# Reading a nanobody interface on an NlpC/P60 domain-containing protein

Let's begin with an arginine. It sits in a loop of our target, an NlpC/P60 domain-containing protein, between a glutamate and a tyrosine. Nearby helices add histidines, hydrophobic side chains and more glutamates.

Here is the target: MKSHDHLLDRQYDQERYNCVHFAHEAAMDLYEIDRGEALELFMQPKGEITFLPSRLKLLNPLPMPKEGCIVAFHPRLRNKPPHVGLFRGGKVLHLMEGGVSYLSEQVVMAMGFSRVSYYD

And here is our starting nanobody: EVQLVESGGGLVQPGGSLRLSCAASGFSISFYDMGWFRQAPGQEREFVALIWWNGRHTDYEDSAKGRFTISRDNAKNTVYLQMNSLKPEDTGVYFCAASNPGRFELSNIYYWGQGTQVTVSS

In silico complex, binder last:
Amino acid sequence: MKSHDHLLDRQYDQERYNCVHFAHEAAMDLYEIDRGEALELFMQPKGEITFLPSRLKLLNPLPMPKEGCIVAFHPRLRNKPPHVGLFRGGKVLHLMEGGVSYLSEQVVMAMGFSRVSYYD
Amino acid sequence: EVQLVESGGGLVQPGGSLRLSCAASGFSISFYDMGWFRQAPGQEREFVALIWWNGRHTDYEDSAKGRFTISRDNAKNTVYLQMNSLKPEDTGVYFCAASNPGRFELSNIYYWGQGTQVTVSS
């Protein structure tokens, strides 16, 4: 499995470089997959992360996760923003305000999310 | 394969206009800061213009302000540089460039185009 160590220094900024930008870069770099068309459906121009039903309908959902797929975390509370990461080696590679993390879905879910969905 | 392909260069008289295009293939420009550098003979590549990934901010080198306009059309996967009131000092090879957001500087460019020649001469 290719190392992701070179991605660990990315810093969160909602408008300039958020979880969606990170997932896009990681997919390109680690898997040579351009997920830009799918990933832009999760984000507003100022970088707010949104899961709008009309946009989610345009995605290709997966019943089970696979390497390099999008992992979408749905917030437990209405006012918490949704979050995305990349499925990798049974865990999730993702960027939050605290920096890049590589954590199980269970650990990420405990940060305030109620369910996960997967997209190609 | 990733490519940035510039077009629209040429020979123009001082005071004239050119519109450069940069068509991207193999990746979507939607997540990149995009922009232009220029290189005159015997010189290093110099920053010309930048547009943020979301199109909400543009920046220009001092002599280009008020004369050049950068824009992007993500649906066509293309970036444009409208160059008006051209001067002999604008002569050079213009390179399209892409970087991760917030990192648009010479050492951090992720993708480069091959360049298009702009010559401003009477």

That arginine is target Arg16, and it forms a salt bridge with binder Asp33. Residues are numbered sequentially along each chain, without an antibody scheme. All the structures and effects we discuss are a model's predictions, and real binding may differ. Each round starts from the best design so far.

## 1. Phe27Tyr

Binder Phe27, in CDR1, only grazes target Asp34. Changing it to tyrosine is predicted to leave binding about the same. The new ring rests against target Met28, apparently to little benefit, so we keep phenylalanine.

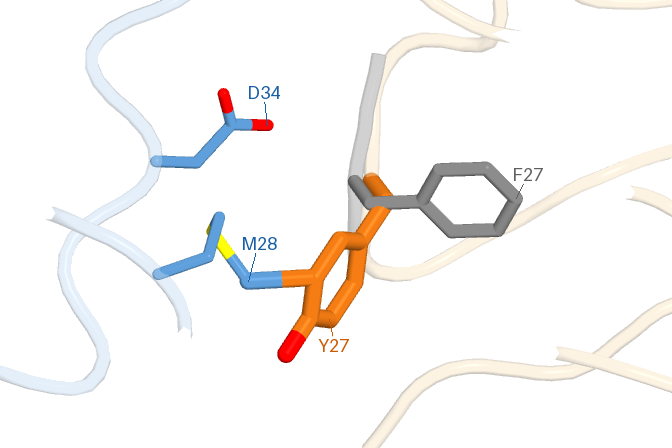
Phe27Tyr, with the old side chain in gray, the new one in orange, and target Met28 and Asp34 in blue. These views use one predicted model apiece and draw its polar contacts as dashes; some don't hold up in repeat predictions, and the text doesn't count them.

## 2. Asn54Ile

In CDR2, binder Asn54 hydrogen-bonds to target Glu15 and to the backbone of Pro45, against which it also packs. Isoleucine here is expected to hurt badly. The model can no longer place the binder with confidence, perhaps because a branched hydrocarbon cannot supply those hydrogen bonds. Asparagine stays.

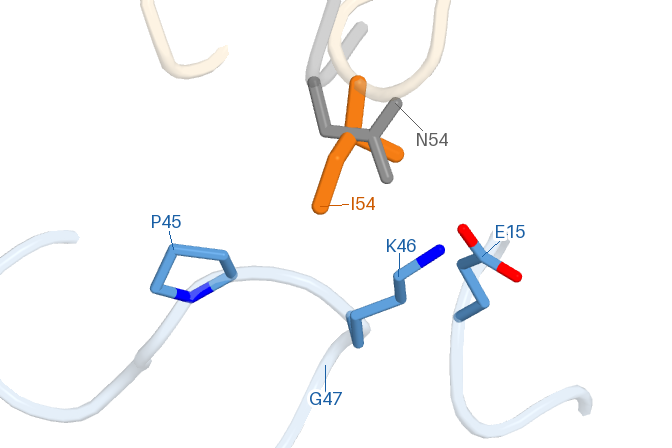
Asn54Ile with target Glu15, Pro45, Lys46 and Gly47.

## 3. Ser30Arg and Ser107Gly

Now we change two binder serines: Ser30, which hydrogen-bonds from CDR1 to target Glu40, becomes arginine, and Ser107, in CDR3 without a steady contact, becomes glycine. Together they are predicted to boost binding, and we carry both forward.

Arg30 lies against Glu40 in a salt bridge, and binder Asn100 gains contact with target Tyr17. Charge pairing is a plausible reason, but we cannot separate the two mutations.

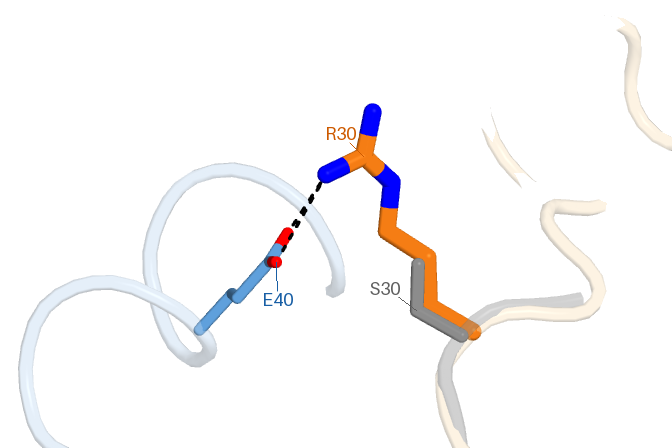
Ser30Arg with target Glu40.

## 4. Pro101Tyr

Binder Pro101, in CDR3, nestles against target Arg16 and Tyr17. What about tyrosine? It is expected to reduce affinity sharply, so proline stays. No reliable pose emerges, and we can only infer that the loop needs proline's compactness or rigidity.

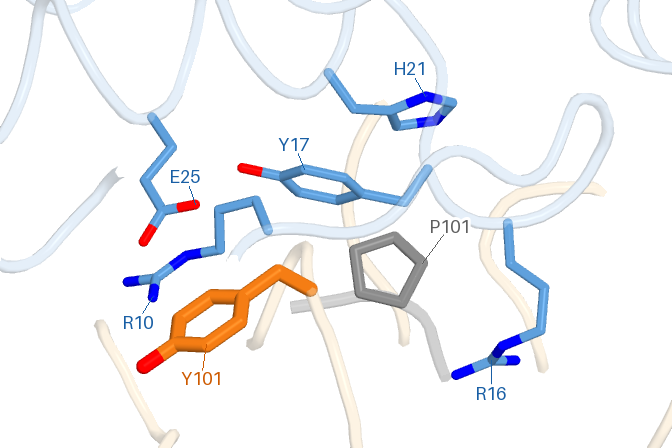
Pro101Tyr with target Arg10, Arg16, Tyr17, His21 and Glu25.

## 5. Asn100Arg

Next door, binder Asn100 touches target Tyr17 and hydrogen-bonds to Glu25. With arginine, predicted binding hardly moves, and we keep asparagine. Arg100 still meets Tyr17, but loses the Glu25 bond and presses against the similarly charged target Arg10. A new hydrogen bond from binder Tyr110 to Arg10 may offset that cost.

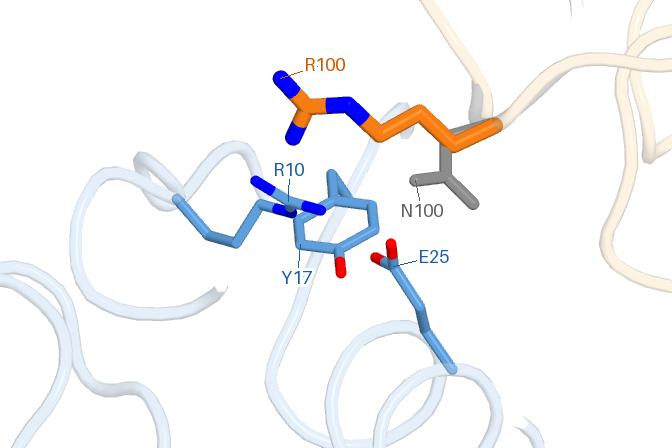
Asn100Arg with target Arg10, Tyr17 and Glu25.

## 6. Trp53Arg

Binder Trp53, in CDR2, hydrogen-bonds to the backbone of target Glu15 and leans on His21 and Met43. Arginine in its place is predicted to diminish binding greatly, and we set it aside.

Of those contacts, only His21 remains. Others shift too, with binder Asn100 losing target Tyr17 and Glu25. Losing the backbone bond and the Met43 packing together may unsettle the whole interface.

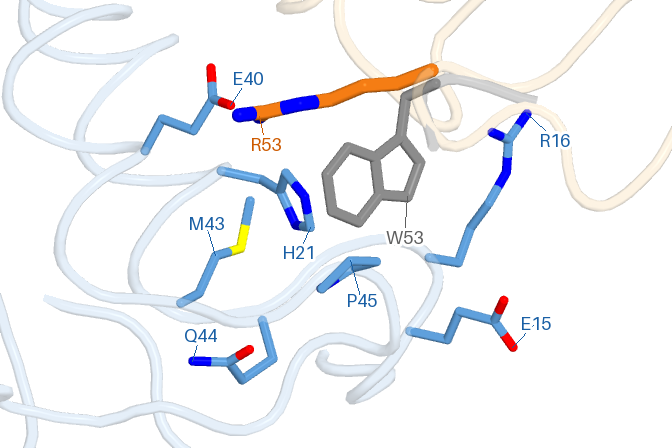
Trp53Arg with target residues including Glu15, His21 and Met43.

## 7. Phe31Tyr

Back in CDR1, binder Phe31 sits among target Val20, His21, His24, Gly36, Leu39, Glu40 and Met43. Tyrosine adds a hydroxyl to its ring. This mutation is expected to hurt, so phenylalanine stays.

Tyr31 hydrogen-bonds to the backbones of Gly36 and Glu40 but loses His21 and Leu39. In this pocket, new polar bonds apparently fail to repay lost packing.

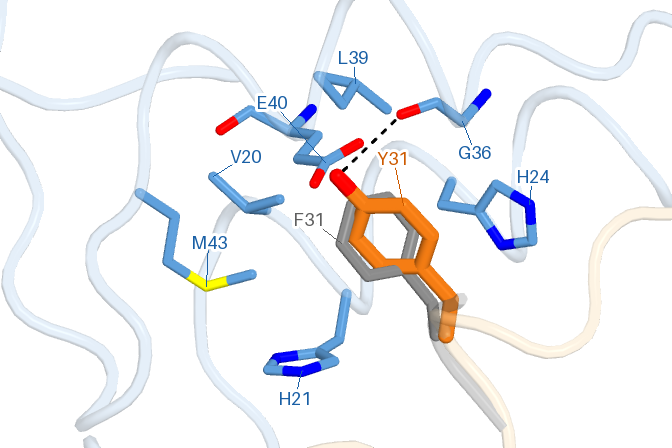
Phe31Tyr with target Val20, His21, His24, Gly36, Leu39, Glu40 and Met43.

## 8. Trp53Gln

We return to binder Trp53, with its bond to the target's Glu15 backbone and its packing against His21 and Met43, and try glutamine. Expected affinity is essentially unchanged, and we retain tryptophan.

Gln53 gives up that packing but preserves the backbone bond and adds hydrogen bonds to target Arg16, while neighboring contacts rearrange. Compare arginine, which lost the backbone bond: the big ring seems replaceable if the substitute engages this target loop.

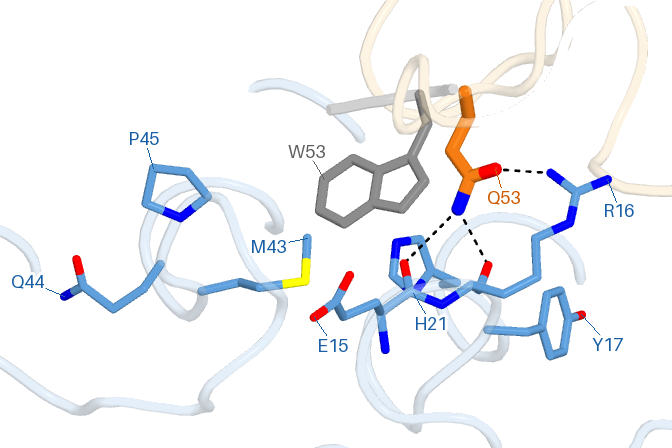
Trp53Gln with target residues including Glu15, Arg16, His21 and Met43.

## 9. Asn54Gln

Binder Asn54 bonds to target Glu15 and the Pro45 backbone, and glutamine puts the same amide one carbon farther out. That is predicted to diminish binding, so we keep asparagine. Gln54 touches Glu15 but makes neither hydrogen bond. Taken with isoleucine, this suggests that both polarity and reach matter.

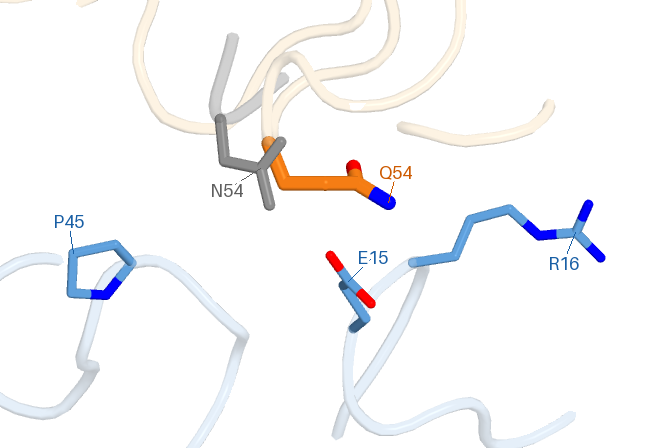
Asn54Gln with target Glu15, Arg16 and Pro45.

## 10. Arg56Leu

Binder Arg56, in CDR2, forms a salt bridge with target Glu15 while lying against positively charged Lys46. Leucine is expected neither to help nor to hurt appreciably, and arginine stays. Leu56 packs against target Pro45 and Lys46. Removing an attraction and a repulsion together may roughly cancel out.

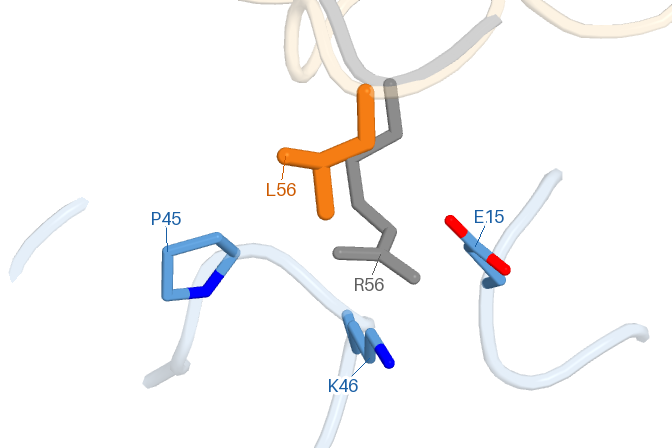
Arg56Leu with target Glu15, Pro45 and Lys46.

## 11. Arg30His and Phe31His

Here histidines replace both binder Arg30, the partner of target Glu40, and binder Phe31, in the pocket between the helices. The pair is expected to reduce affinity severely, and we take neither.

His30 trades the salt bridge for a hydrogen bond, while His31 loses target Val20, His21 and Met43. A smaller, more polar ring probably fills the pocket poorly, though either mutation could contribute.

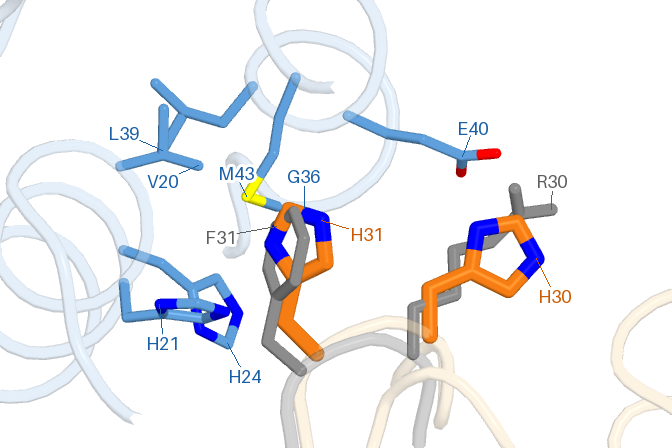
Arg30His and Phe31His with target residues including Val20, His21, Glu40 and Met43.

## 12. Ile29Phe

Binder Ile29, in CDR1, makes no lasting contact with the target. Swapping in phenylalanine is expected to enhance affinity, and it joins the best design so far.

Phe29 has no steady contact either. Elsewhere, binder Ser28 gains a hydrogen bond to target Asp34, binder Pro101 exchanges target Arg16 for His21, and binder Asn100 leaves target Tyr17. The larger residue may act indirectly, by adjusting how the loops sit.

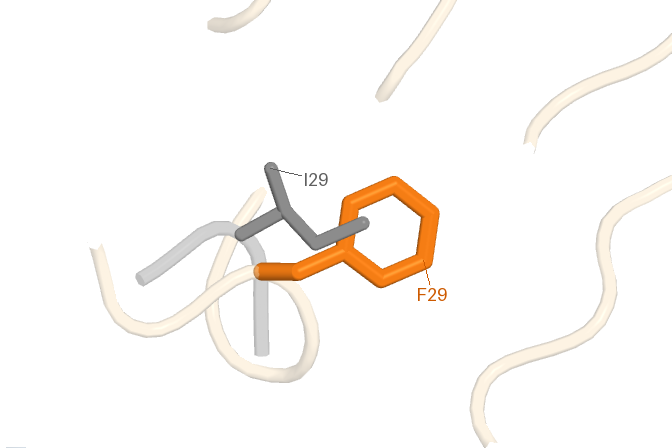
Ile29Phe, with no target residue near enough to draw.

## 13. Gly102Glu

Binder Gly102, in CDR3, just brushes target Arg16. Glutamate here is predicted to diminish binding markedly, so glycine stays. Glu102 lies against Arg16 without forming a salt bridge, and binder Pro101 loses target His21. The loop may depend on glycine's small size or backbone freedom.

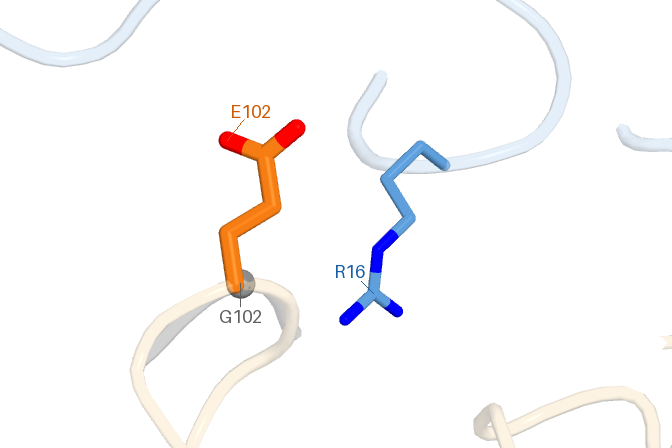
Gly102Glu with target Arg16.

## 14. Arg30Phe and Tyr32Asn

In CDR1, binder Arg30 rests on target Glu40, and binder Tyr32 on target His24. They become phenylalanine and asparagine, respectively. Predicted binding stays about level, and neither mutation goes forward.

Phe30 packs against target Glu40 and Met43, Asn32 has no steady partner, and binder Trp53 gains a hydrogen bond to target His21. Gains may be balancing losses.

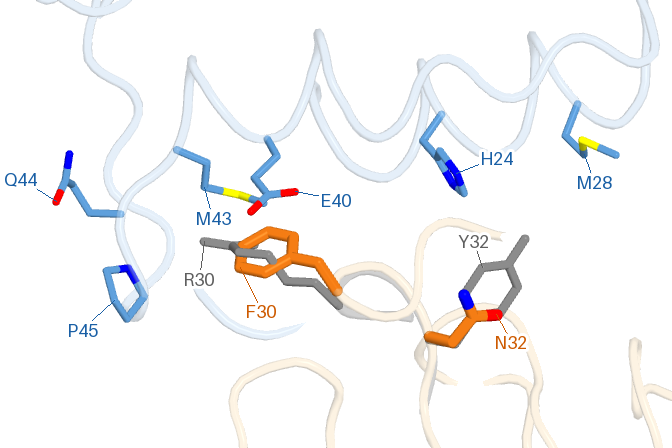
Arg30Phe and Tyr32Asn with target residues including His24, Glu40 and Met43.

## 15. Tyr110Asp

Binder Tyr110, in CDR3, makes only glancing contact with target Asp29. Replacing it with aspartate is expected to help, and we keep the mutation.

Asp110 has no stable target contact. Binder Trp53 and Pro101 gain packing against target Arg16, while binder Asn100 loses its hydrogen bond to target Glu25. These contacts do not clearly explain the improvement.

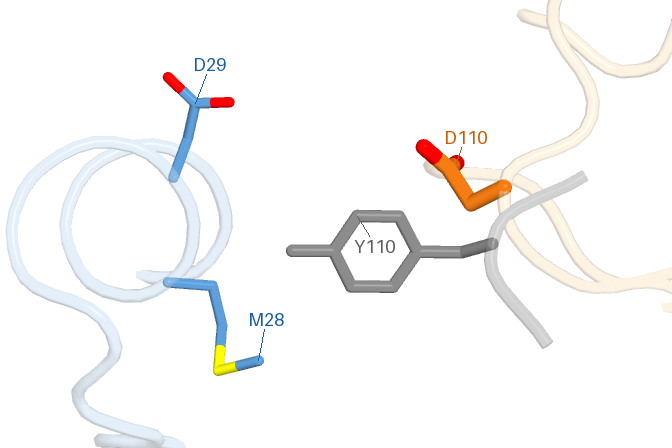
Tyr110Asp with target Met28 and Asp29.

## What this target wants

The best design overall carries Ile29Phe, Ser30Arg, Ser107Gly and Tyr110Asp. It has a confidently modelled interface and is predicted to bind far better than the start.

Here is its sequence: EVQLVESGGGLVQPGGSLRLSCAASGFSFRFYDMGWFRQAPGQEREFVALIWWNGRHTDYEDSAKGRFTISRDNAKNTVYLQMNSLKPEDTGVYFCAASNPGRFELGNIDYWGQGTQVTVSS

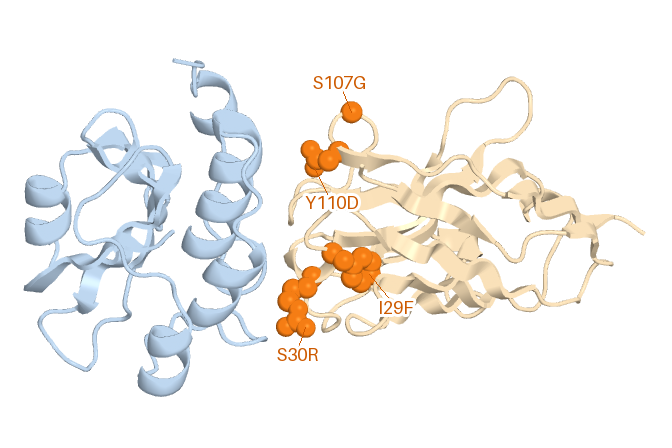
The final complex, with the target in pale blue, the binder in pale orange, and side chains that differ from the start as orange spheres.

So what do the predictions favor? In the binder's CDR1, they favor phenylalanine at 31, filling the pocket between the target's helices. Arginine at 30 suits target Glu40, though it is never tested alone. In CDR2, they favor tryptophan or glutamine at 53, bonding to the target's Glu15 backbone, and asparagine's short amide at 54. In CDR3, they favor compact proline and glycine at 101 and 102, beside target Arg16. Binder Asp33 and Trp52 also meet that arginine but are never varied.

Away from direct contact, the predictions prefer phenylalanine at 29 and aspartate at 110. They argue against polar rings at 31, arginine at 53, longer or hydrophobic replacements at 54, and added bulk at 101 or 102.